# Shaping a minibinder against EF0068

The starting design is a helical, 91-residue minibinder that lies against the bacterial protein EF0068 mainly through its first two helices.

Target sequence: MFNLFKNKKQEGISITAPCSGRIIPISEVNDPIFSKKVLGEGFAVVPEGNKIYAPLTGRIEAVFPTKHAISIKSDADIEYLIHIGIDTVELEGKPFSIFVNAGEKVTTETLLAEVDFDQIKQAGKDPSVIVVFTKPEQVNEVILNSYTTIYGDSCGKIIL

Starting binder sequence: INEELFRKIKIAGLMAKERGYKPILFVALKNFVEAKRSGALSEEDLGELYEILVDASLGLSEDKERIREIVRSSKDREDAAKRLAEYFKKH

The predicted pose of the binder on its target:
């Protein structure tokens, strides 16, 4: 597959926001497994809405049974994880309504999930929606170009 | 780069176990498979990571005998790690 836009821009692939809210760099996430980039480069959104979308068009690789995380492989083979909140595995899926299944094709306009963020906050947990690019050496930098975002809007780019 | 890859997989496996993070264990297992295939790590380092990841798999699974069966029936560490990753996608 040829991507003429990639050849002209050679340094990155545009990404869209997974949810509405305040965008923050991965280094500001209050959990060292994410903020120290143990899993890879990324970013997060402090949510102001309840709907989750895919930052890149691709195919669902996994919807984990606890429903707080979704793994996706993009059409350009970019592997990434959407992790909804911090320590939210402890909520046993209760805040999450997932609308997609493993193997399903998704676009940046496909509703992946609805989340009861008030329930997460009432449990004393950080609701940040975290996107990490998990394949080693695949994504070298995330450049963010927005401070506040609406789901589906361009919010930055990844450098391969 | 080799030291960084080793450290990231190791930390992810240990933290996945400590925090109960099945999706993180899944990522660590996939990255172990990639590291094995690419030849980026020595067999000694791969052995250390494998022990950590199997221990984490046993700690996180509600069916520990299934984990033991996967390990015993796999033809090598790469096959075992792939099958463990598939397990944690669904369980």

The binder's helix 1 rests on the target's Ile33, Val38 and Pro136, while its Arg19 and Tyr21 reach the target's Asp31 and Asp87. Helix 2 crosses the target's Leu39, Phe64, Glu61 and Thr134, and helix 5 also meets Glu61.

Every structure and binding outcome here is computed, not measured. Each round changes the incumbent, the best design so far, which stays in place unless bettered.

## The aspartate pair and the Glu61 edge

Round 1. What does R19Y do at the end of helix 1?

Prediction: The binder is far less likely to bind, by the model. Its Arg19 forms salt bridges with the target's Asp31 and Asp87, which neutral tyrosine cannot do. The variant has no reliable pose, suggesting that this charge pairing anchors the complex.

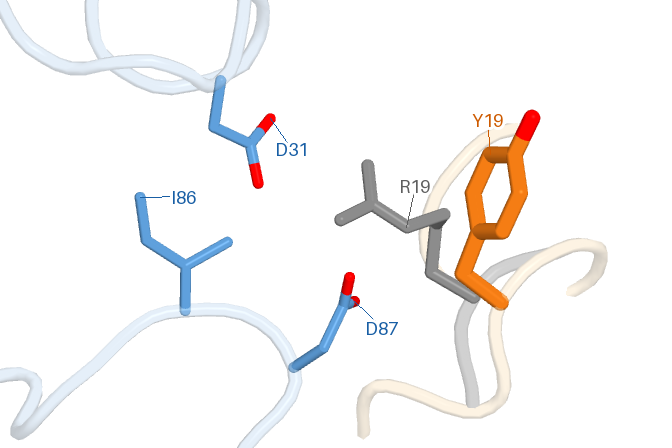
R19Y overlaid on the earlier pose near target Asp31 and Asp87, with the old side chain gray, the new one orange and target residues blue. The close-ups each come from a single predicted structure, whose polar contacts are dashed; the text follows the consensus of the predictions, so the two can differ.

Round 2. How do N31D and K89V fare together?

Prediction: Predicted affinity decreases sharply, and placement becomes uncertain. The binder's Asn31 and Lys89 hydrogen-bond to the target backbone at Thr134 and Glu61, respectively. Neither replacement side chain can donate a hydrogen bond, so either could be responsible.

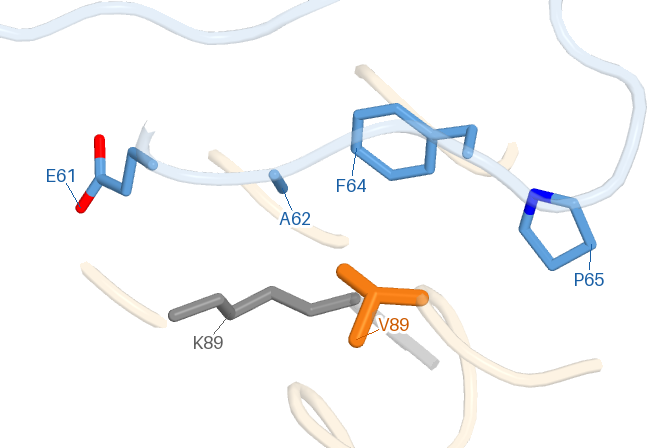
K89V near target Glu61 and Ala62.

Round 3. What follows from I24W and E34D in helix 2?

Prediction: The modelled interface deteriorates severely, leaving no dependable pose. The binder's Ile24 fits against the target's Ile33 and Leu39, where tryptophan may be too bulky. Binder Glu34 only grazes target Lys135, making it the weaker suspect.

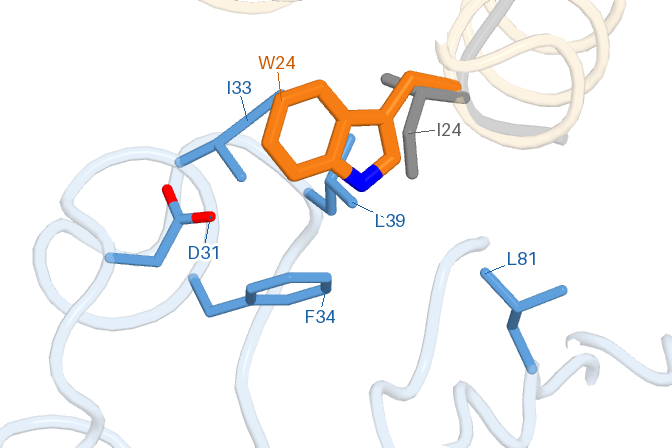
I24W overlaid on the earlier pose, beside target Ile33 and Leu39.

Round 4. What happens with K8E and K89I?

Prediction: By the model, binding is much less likely, with no settled pose. The binder's Lys8 lies on target Val38, and its Lys89 bonds to the backbone of target Glu61. Losing both positive charges plausibly hurts against a surface with several acidic residues.

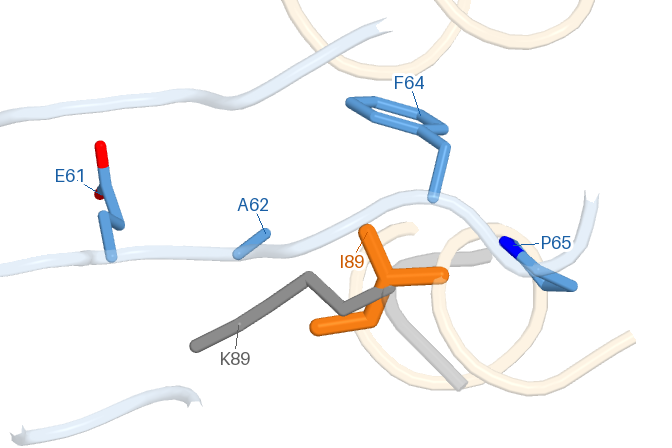
K89I near target Glu61 and Ala62.

## The hydrophobic patch and its rim

Round 5. How does the binder respond to M15V, I24V, F26Y and V27F?

Prediction: Predicted affinity decreases. Both new valines keep their predecessors' partners, and binder Phe27 adds target Leu81, but binder Tyr26 keeps only target Phe64. The binder also loses Lys30's salt bridge to target Glu61 and Asn31's bond to target Thr134, so the repacking may shift helix 2.

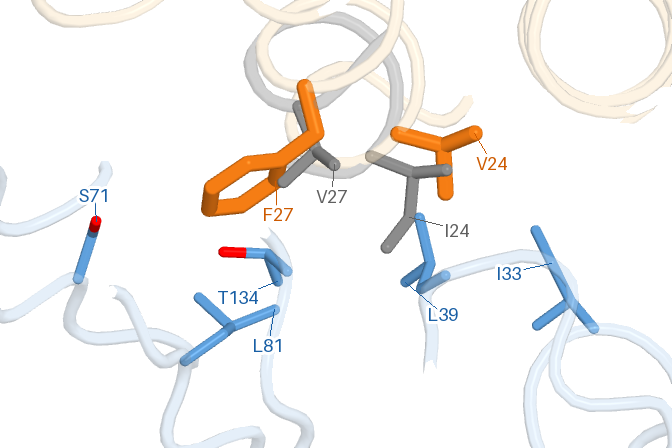
V27F and I24V among target Ile33, Leu39, Leu81 and Thr134.

Round 6. What about L5Q, I24K, K90E and H91L?

Prediction: The modelled interface deteriorates badly, and no pose is trustworthy. Binder Lys24 would push a charge against the target's hydrophobic Ile33 and Leu39, a likely cost. The other changes affect packing on target Pro136 and glancing contacts with target Pro65.

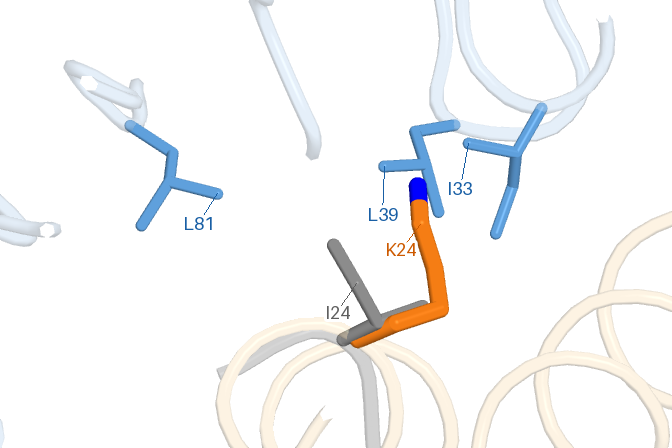
I24K overlaid on the earlier pose, beside target Ile33, Leu39 and Leu81.

Round 7. What is the effect of K30N with K89F?

Prediction: A steep decrease in predicted affinity follows, without a clear pose. The binder's Lys30 pairs with the target's Glu61 and Glu79, and its Lys89 also meets Glu61. Removing both lysines presumably leaves this acidic edge uncompensated.

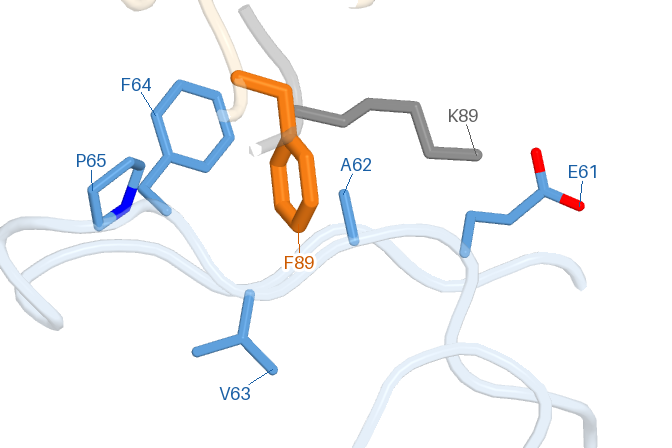
K89F near target Glu61, Ala62 and Phe64.

Round 8. What does L5Y do early in helix 1?

Prediction: Predicted affinity is essentially unchanged, so the incumbent stays. Tyrosine sits on target Pro136 as leucine does, and binder Lys30 adds packing on target Glu61. The site seems to accept a ring without rewarding it.

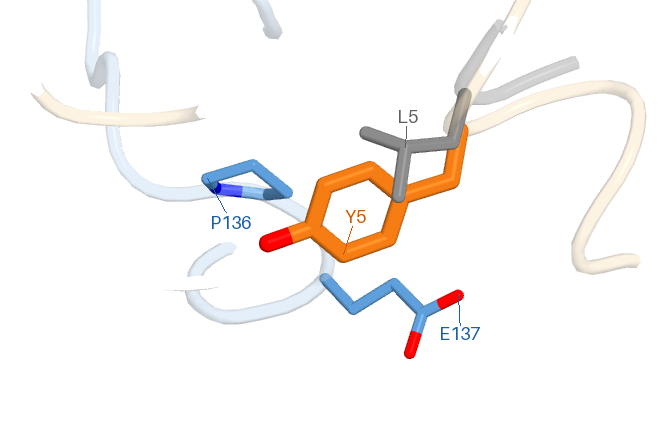
L5Y near target Pro136 and Glu137.

Round 9. How do A12R, R19A, F26I and K90A fare?

Prediction: The design is far less likely to bind, by the model, and cannot be placed reliably. The binder loses Arg19's salt bridges and Phe26's ring against target Phe64, while its Arg12 may crowd target Val38 and Leu39. Given round 1, losing Arg19 could suffice.

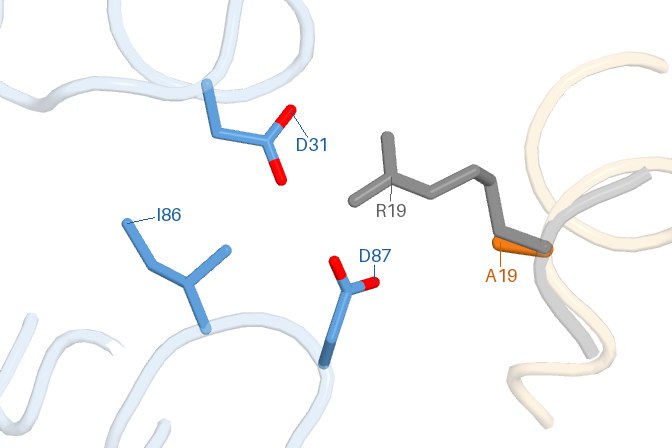
R19A overlaid on the earlier pose, near target Asp31 and Asp87.

Round 10. What comes of K8R and E34S?

Prediction: The modelled interface holds about level. Binder Arg8 hydrogen-bonds to the target backbone at Val38 and Leu39, while binder Ser34 has no lasting contact. Extra hydrogen bonds need not bring a net gain, and neither change is kept.

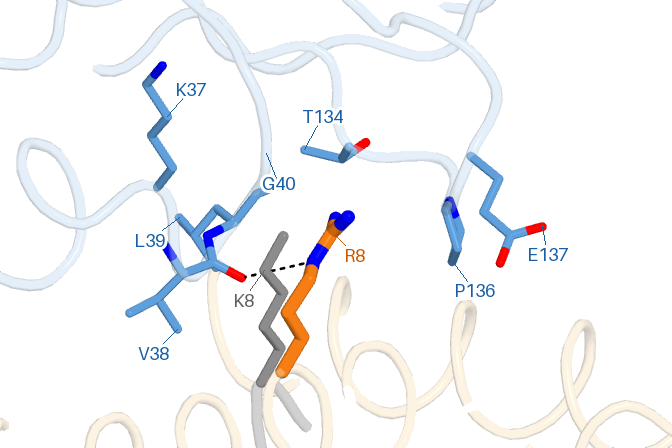
K8R near target Val38 and Leu39.

## The polar contacts flanking helix 2

Round 11. What happens with R19I and Y21F?

Prediction: Binding becomes much less likely, by the model, with no credible pose. Both of the binder's polar links to the target's Asp31 and Asp87 are removed, Arg19's charge and Tyr21's hydroxyl. Nonpolar replacements probably suit these carboxylates poorly.

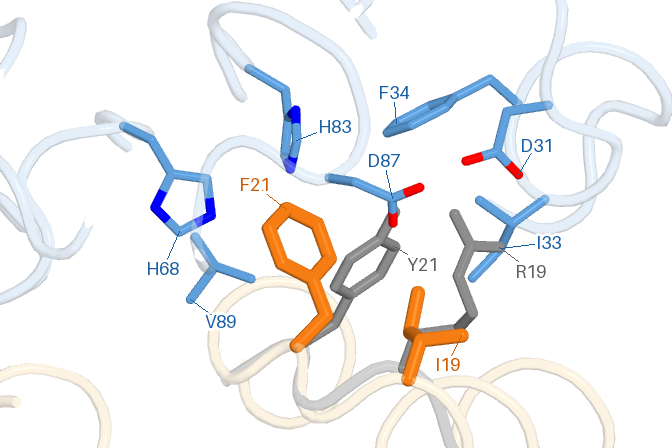
Y21F and R19I overlaid on the earlier pose, near target Asp31 and Asp87.

Round 12. What does N31Q do in helix 2?

Prediction: Predicted affinity increases, and this variant becomes the incumbent. Like asparagine, binder Gln31 bonds to the target backbone at Thr134 and rests on Pro136, but it also bonds to the backbone at Leu39. Its extra methylene probably supplies the reach. Elsewhere, binder Glu34 settles on target Pro136, while binder Tyr21 loses its bond to target Asp31.

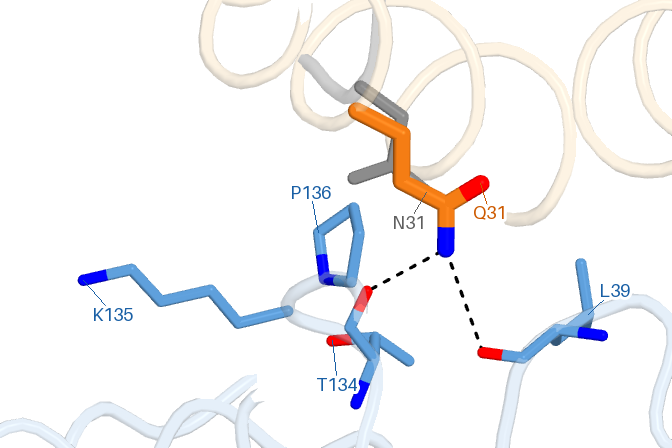
N31Q among target Leu39, Thr134 and Pro136.

Round 13. How do L5I, R19I, P23E and F26E fare?

Prediction: The modelled interface deteriorates drastically, and the pose is unresolved. The binder gives up Arg19's salt bridge to target Asp31. Glutamates also replace its Pro23 and Phe26, both against target Phe64, and the second risks repelling target Glu61.

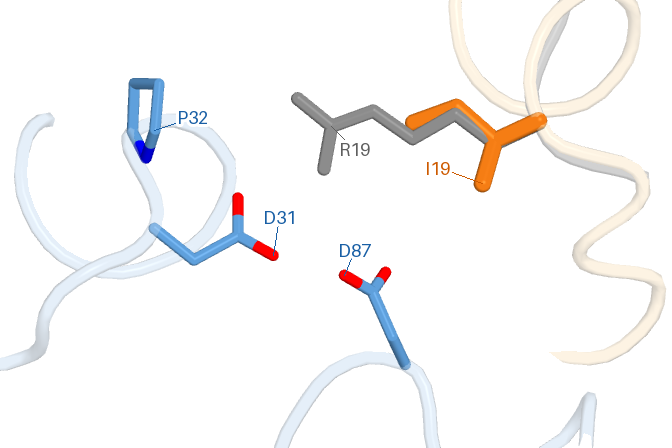
R19I overlaid on the earlier pose, near target Asp31 and Asp87.

Round 14. What follows from M15F, Y21D, P23A and F26W?

Prediction: Predicted affinity increases greatly, and all four changes join the incumbent. Binder Asp21 trades tyrosine's bond to target Asp87 for hydrogen bonds to target His68 and His83, natural partners for a carboxylate. The binder's larger Trp26 adds target Ser71, its Phe15 adds target Pro32, and its Ala23 retains only target Phe64. No change is tested alone, so the credit belongs to the set.

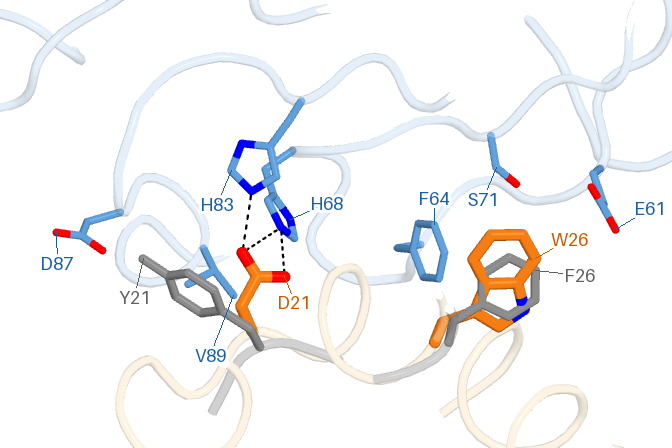
Y21D and F26W among target His68, His83, Glu61, Phe64 and Ser71.

## Helix 5 and the face of helices 1 and 2

Round 15. What does K89R do in helix 5?

Prediction: The binder is about as likely to bind, by the model, so lysine stays. Arginine keeps the packing on target Ala62 but loses the backbone bond to target Glu61. Positive charge may matter more here than that bond.

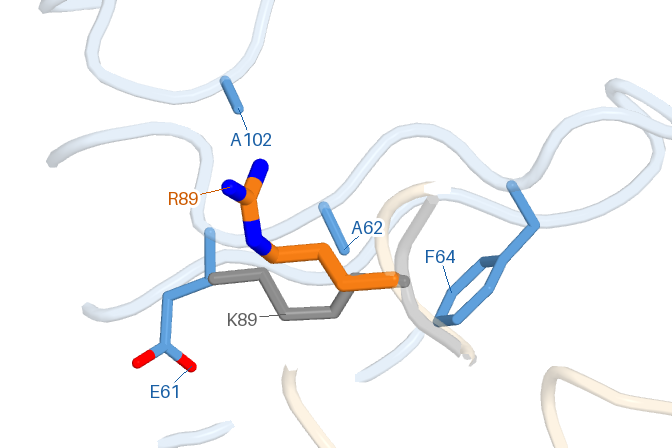
K89R near target Glu61 and Ala62.

Round 16. What is the effect of I11E with R77E?

Prediction: The modelled interface improves, and both changes are carried forward. Binder Glu11 lies on target Val38 as isoleucine does, and binder position 77 has no persistent target contact before or after. The contacts do not explain the gain.

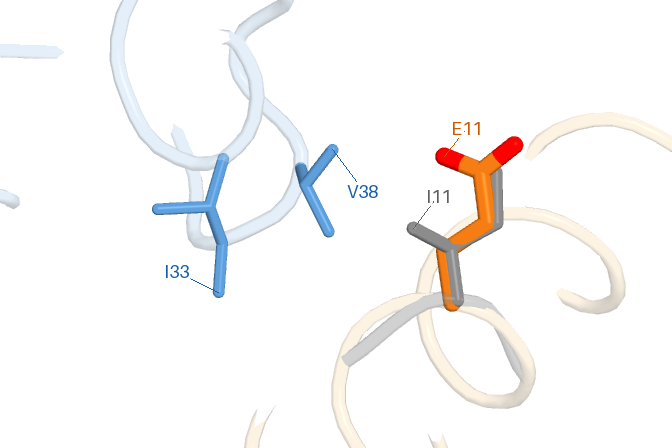
I11E near target Ile33 and Val38.

Round 17. How do K8A, F15K, V27E and K89R fare?

Prediction: Predicted affinity decreases heavily. Binder Ala8 loses lysine's backbone bond to target Lys37, and binder Lys15 puts a charge beside target Ile33. Binder Glu27 gains a bond to target Thr134, but binder Arg19 loses target Asp87 and binder Leu5 leaves target Pro136. Since K89R alone is neutral, the other three changes are likelier causes.

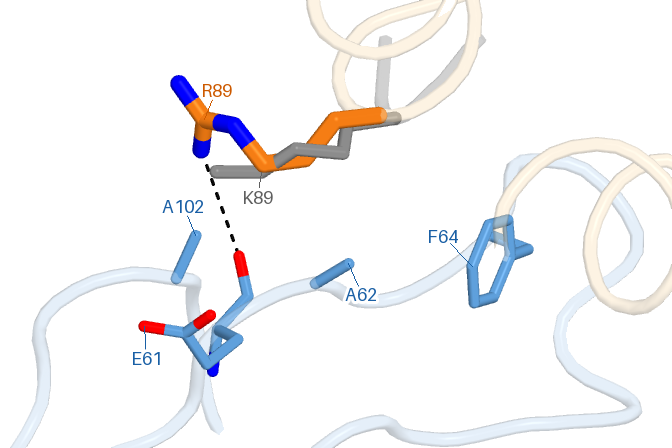
K89R near target Glu61, Ala62 and Phe64.

Round 18. What comes of A23S and I24L?

Prediction: Predicted affinity scarcely moves, and the incumbent stands. Binder Ser23 adds a hydrogen bond to target His68, while binder Leu24 keeps target Ile33 but loses Leu39. The two effects may cancel, or both may be small.

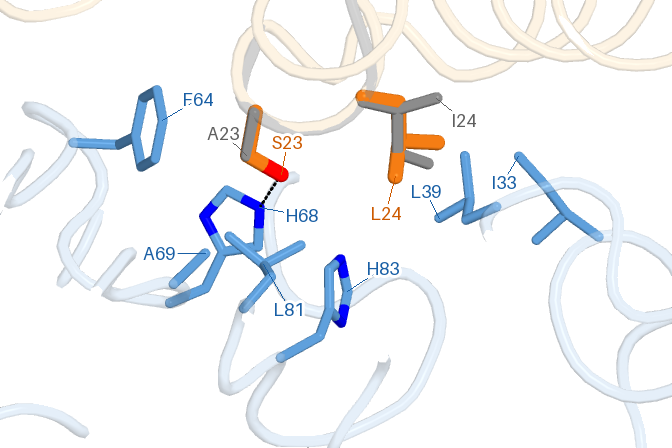
A23S and I24L among target Ile33, Leu39, Phe64 and His68.

## The whole interface

The best design comes from round 16 and carries I11E, M15F, Y21D, P23A, F26W, N31Q and R77E. Its interface is modelled with confidence, and it is predicted to be far more likely to bind than the starting design.

Final binder sequence: INEELFRKIKEAGLFAKERGDKAILWVALKQFVEAKRSGALSEEDLGELYEILVDASLGLSEDKERIREIVRSSKDEEDAAKRLAEYFKKH

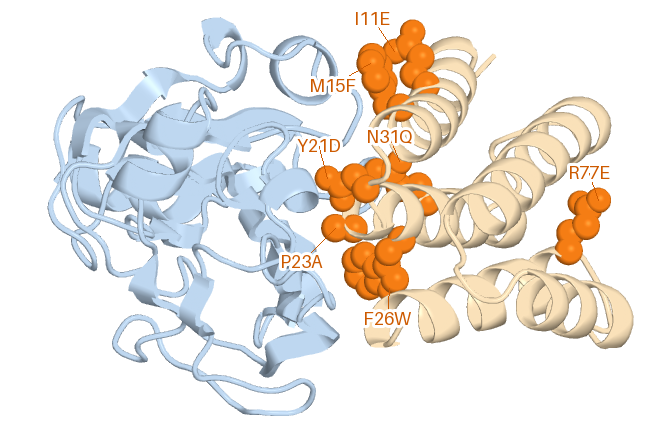
The final complex, with the target pale blue, the binder pale orange and side chains that differ from the start as orange spheres.

The predictions favor a hydrophobic centre ringed by matched polar groups. On the binder, that means arginine at 19 for the target's Asp31 and Asp87, and glutamine at 31 for the target backbone at Leu39 and Thr134. These two have the cleanest evidence, from single changes. Positive side chains at binder positions 30 and 89 appear to suit the edge around target Glu61, as does one at 8 near target Val38.

Isoleucine or leucine at binder position 24 fits against target Ile33. Favored as a set are the binder's Phe15 on target Ile33, Asp21 toward target His68 and His83, and a small residue at 23 with Trp26 on target Phe64.

The predictions argue against replacing binder Arg19 and, less certainly because the changes come in groups, against bulk or charge at 24, charge at 15 or 27, and removing the positive charges that face the target's acidic edge.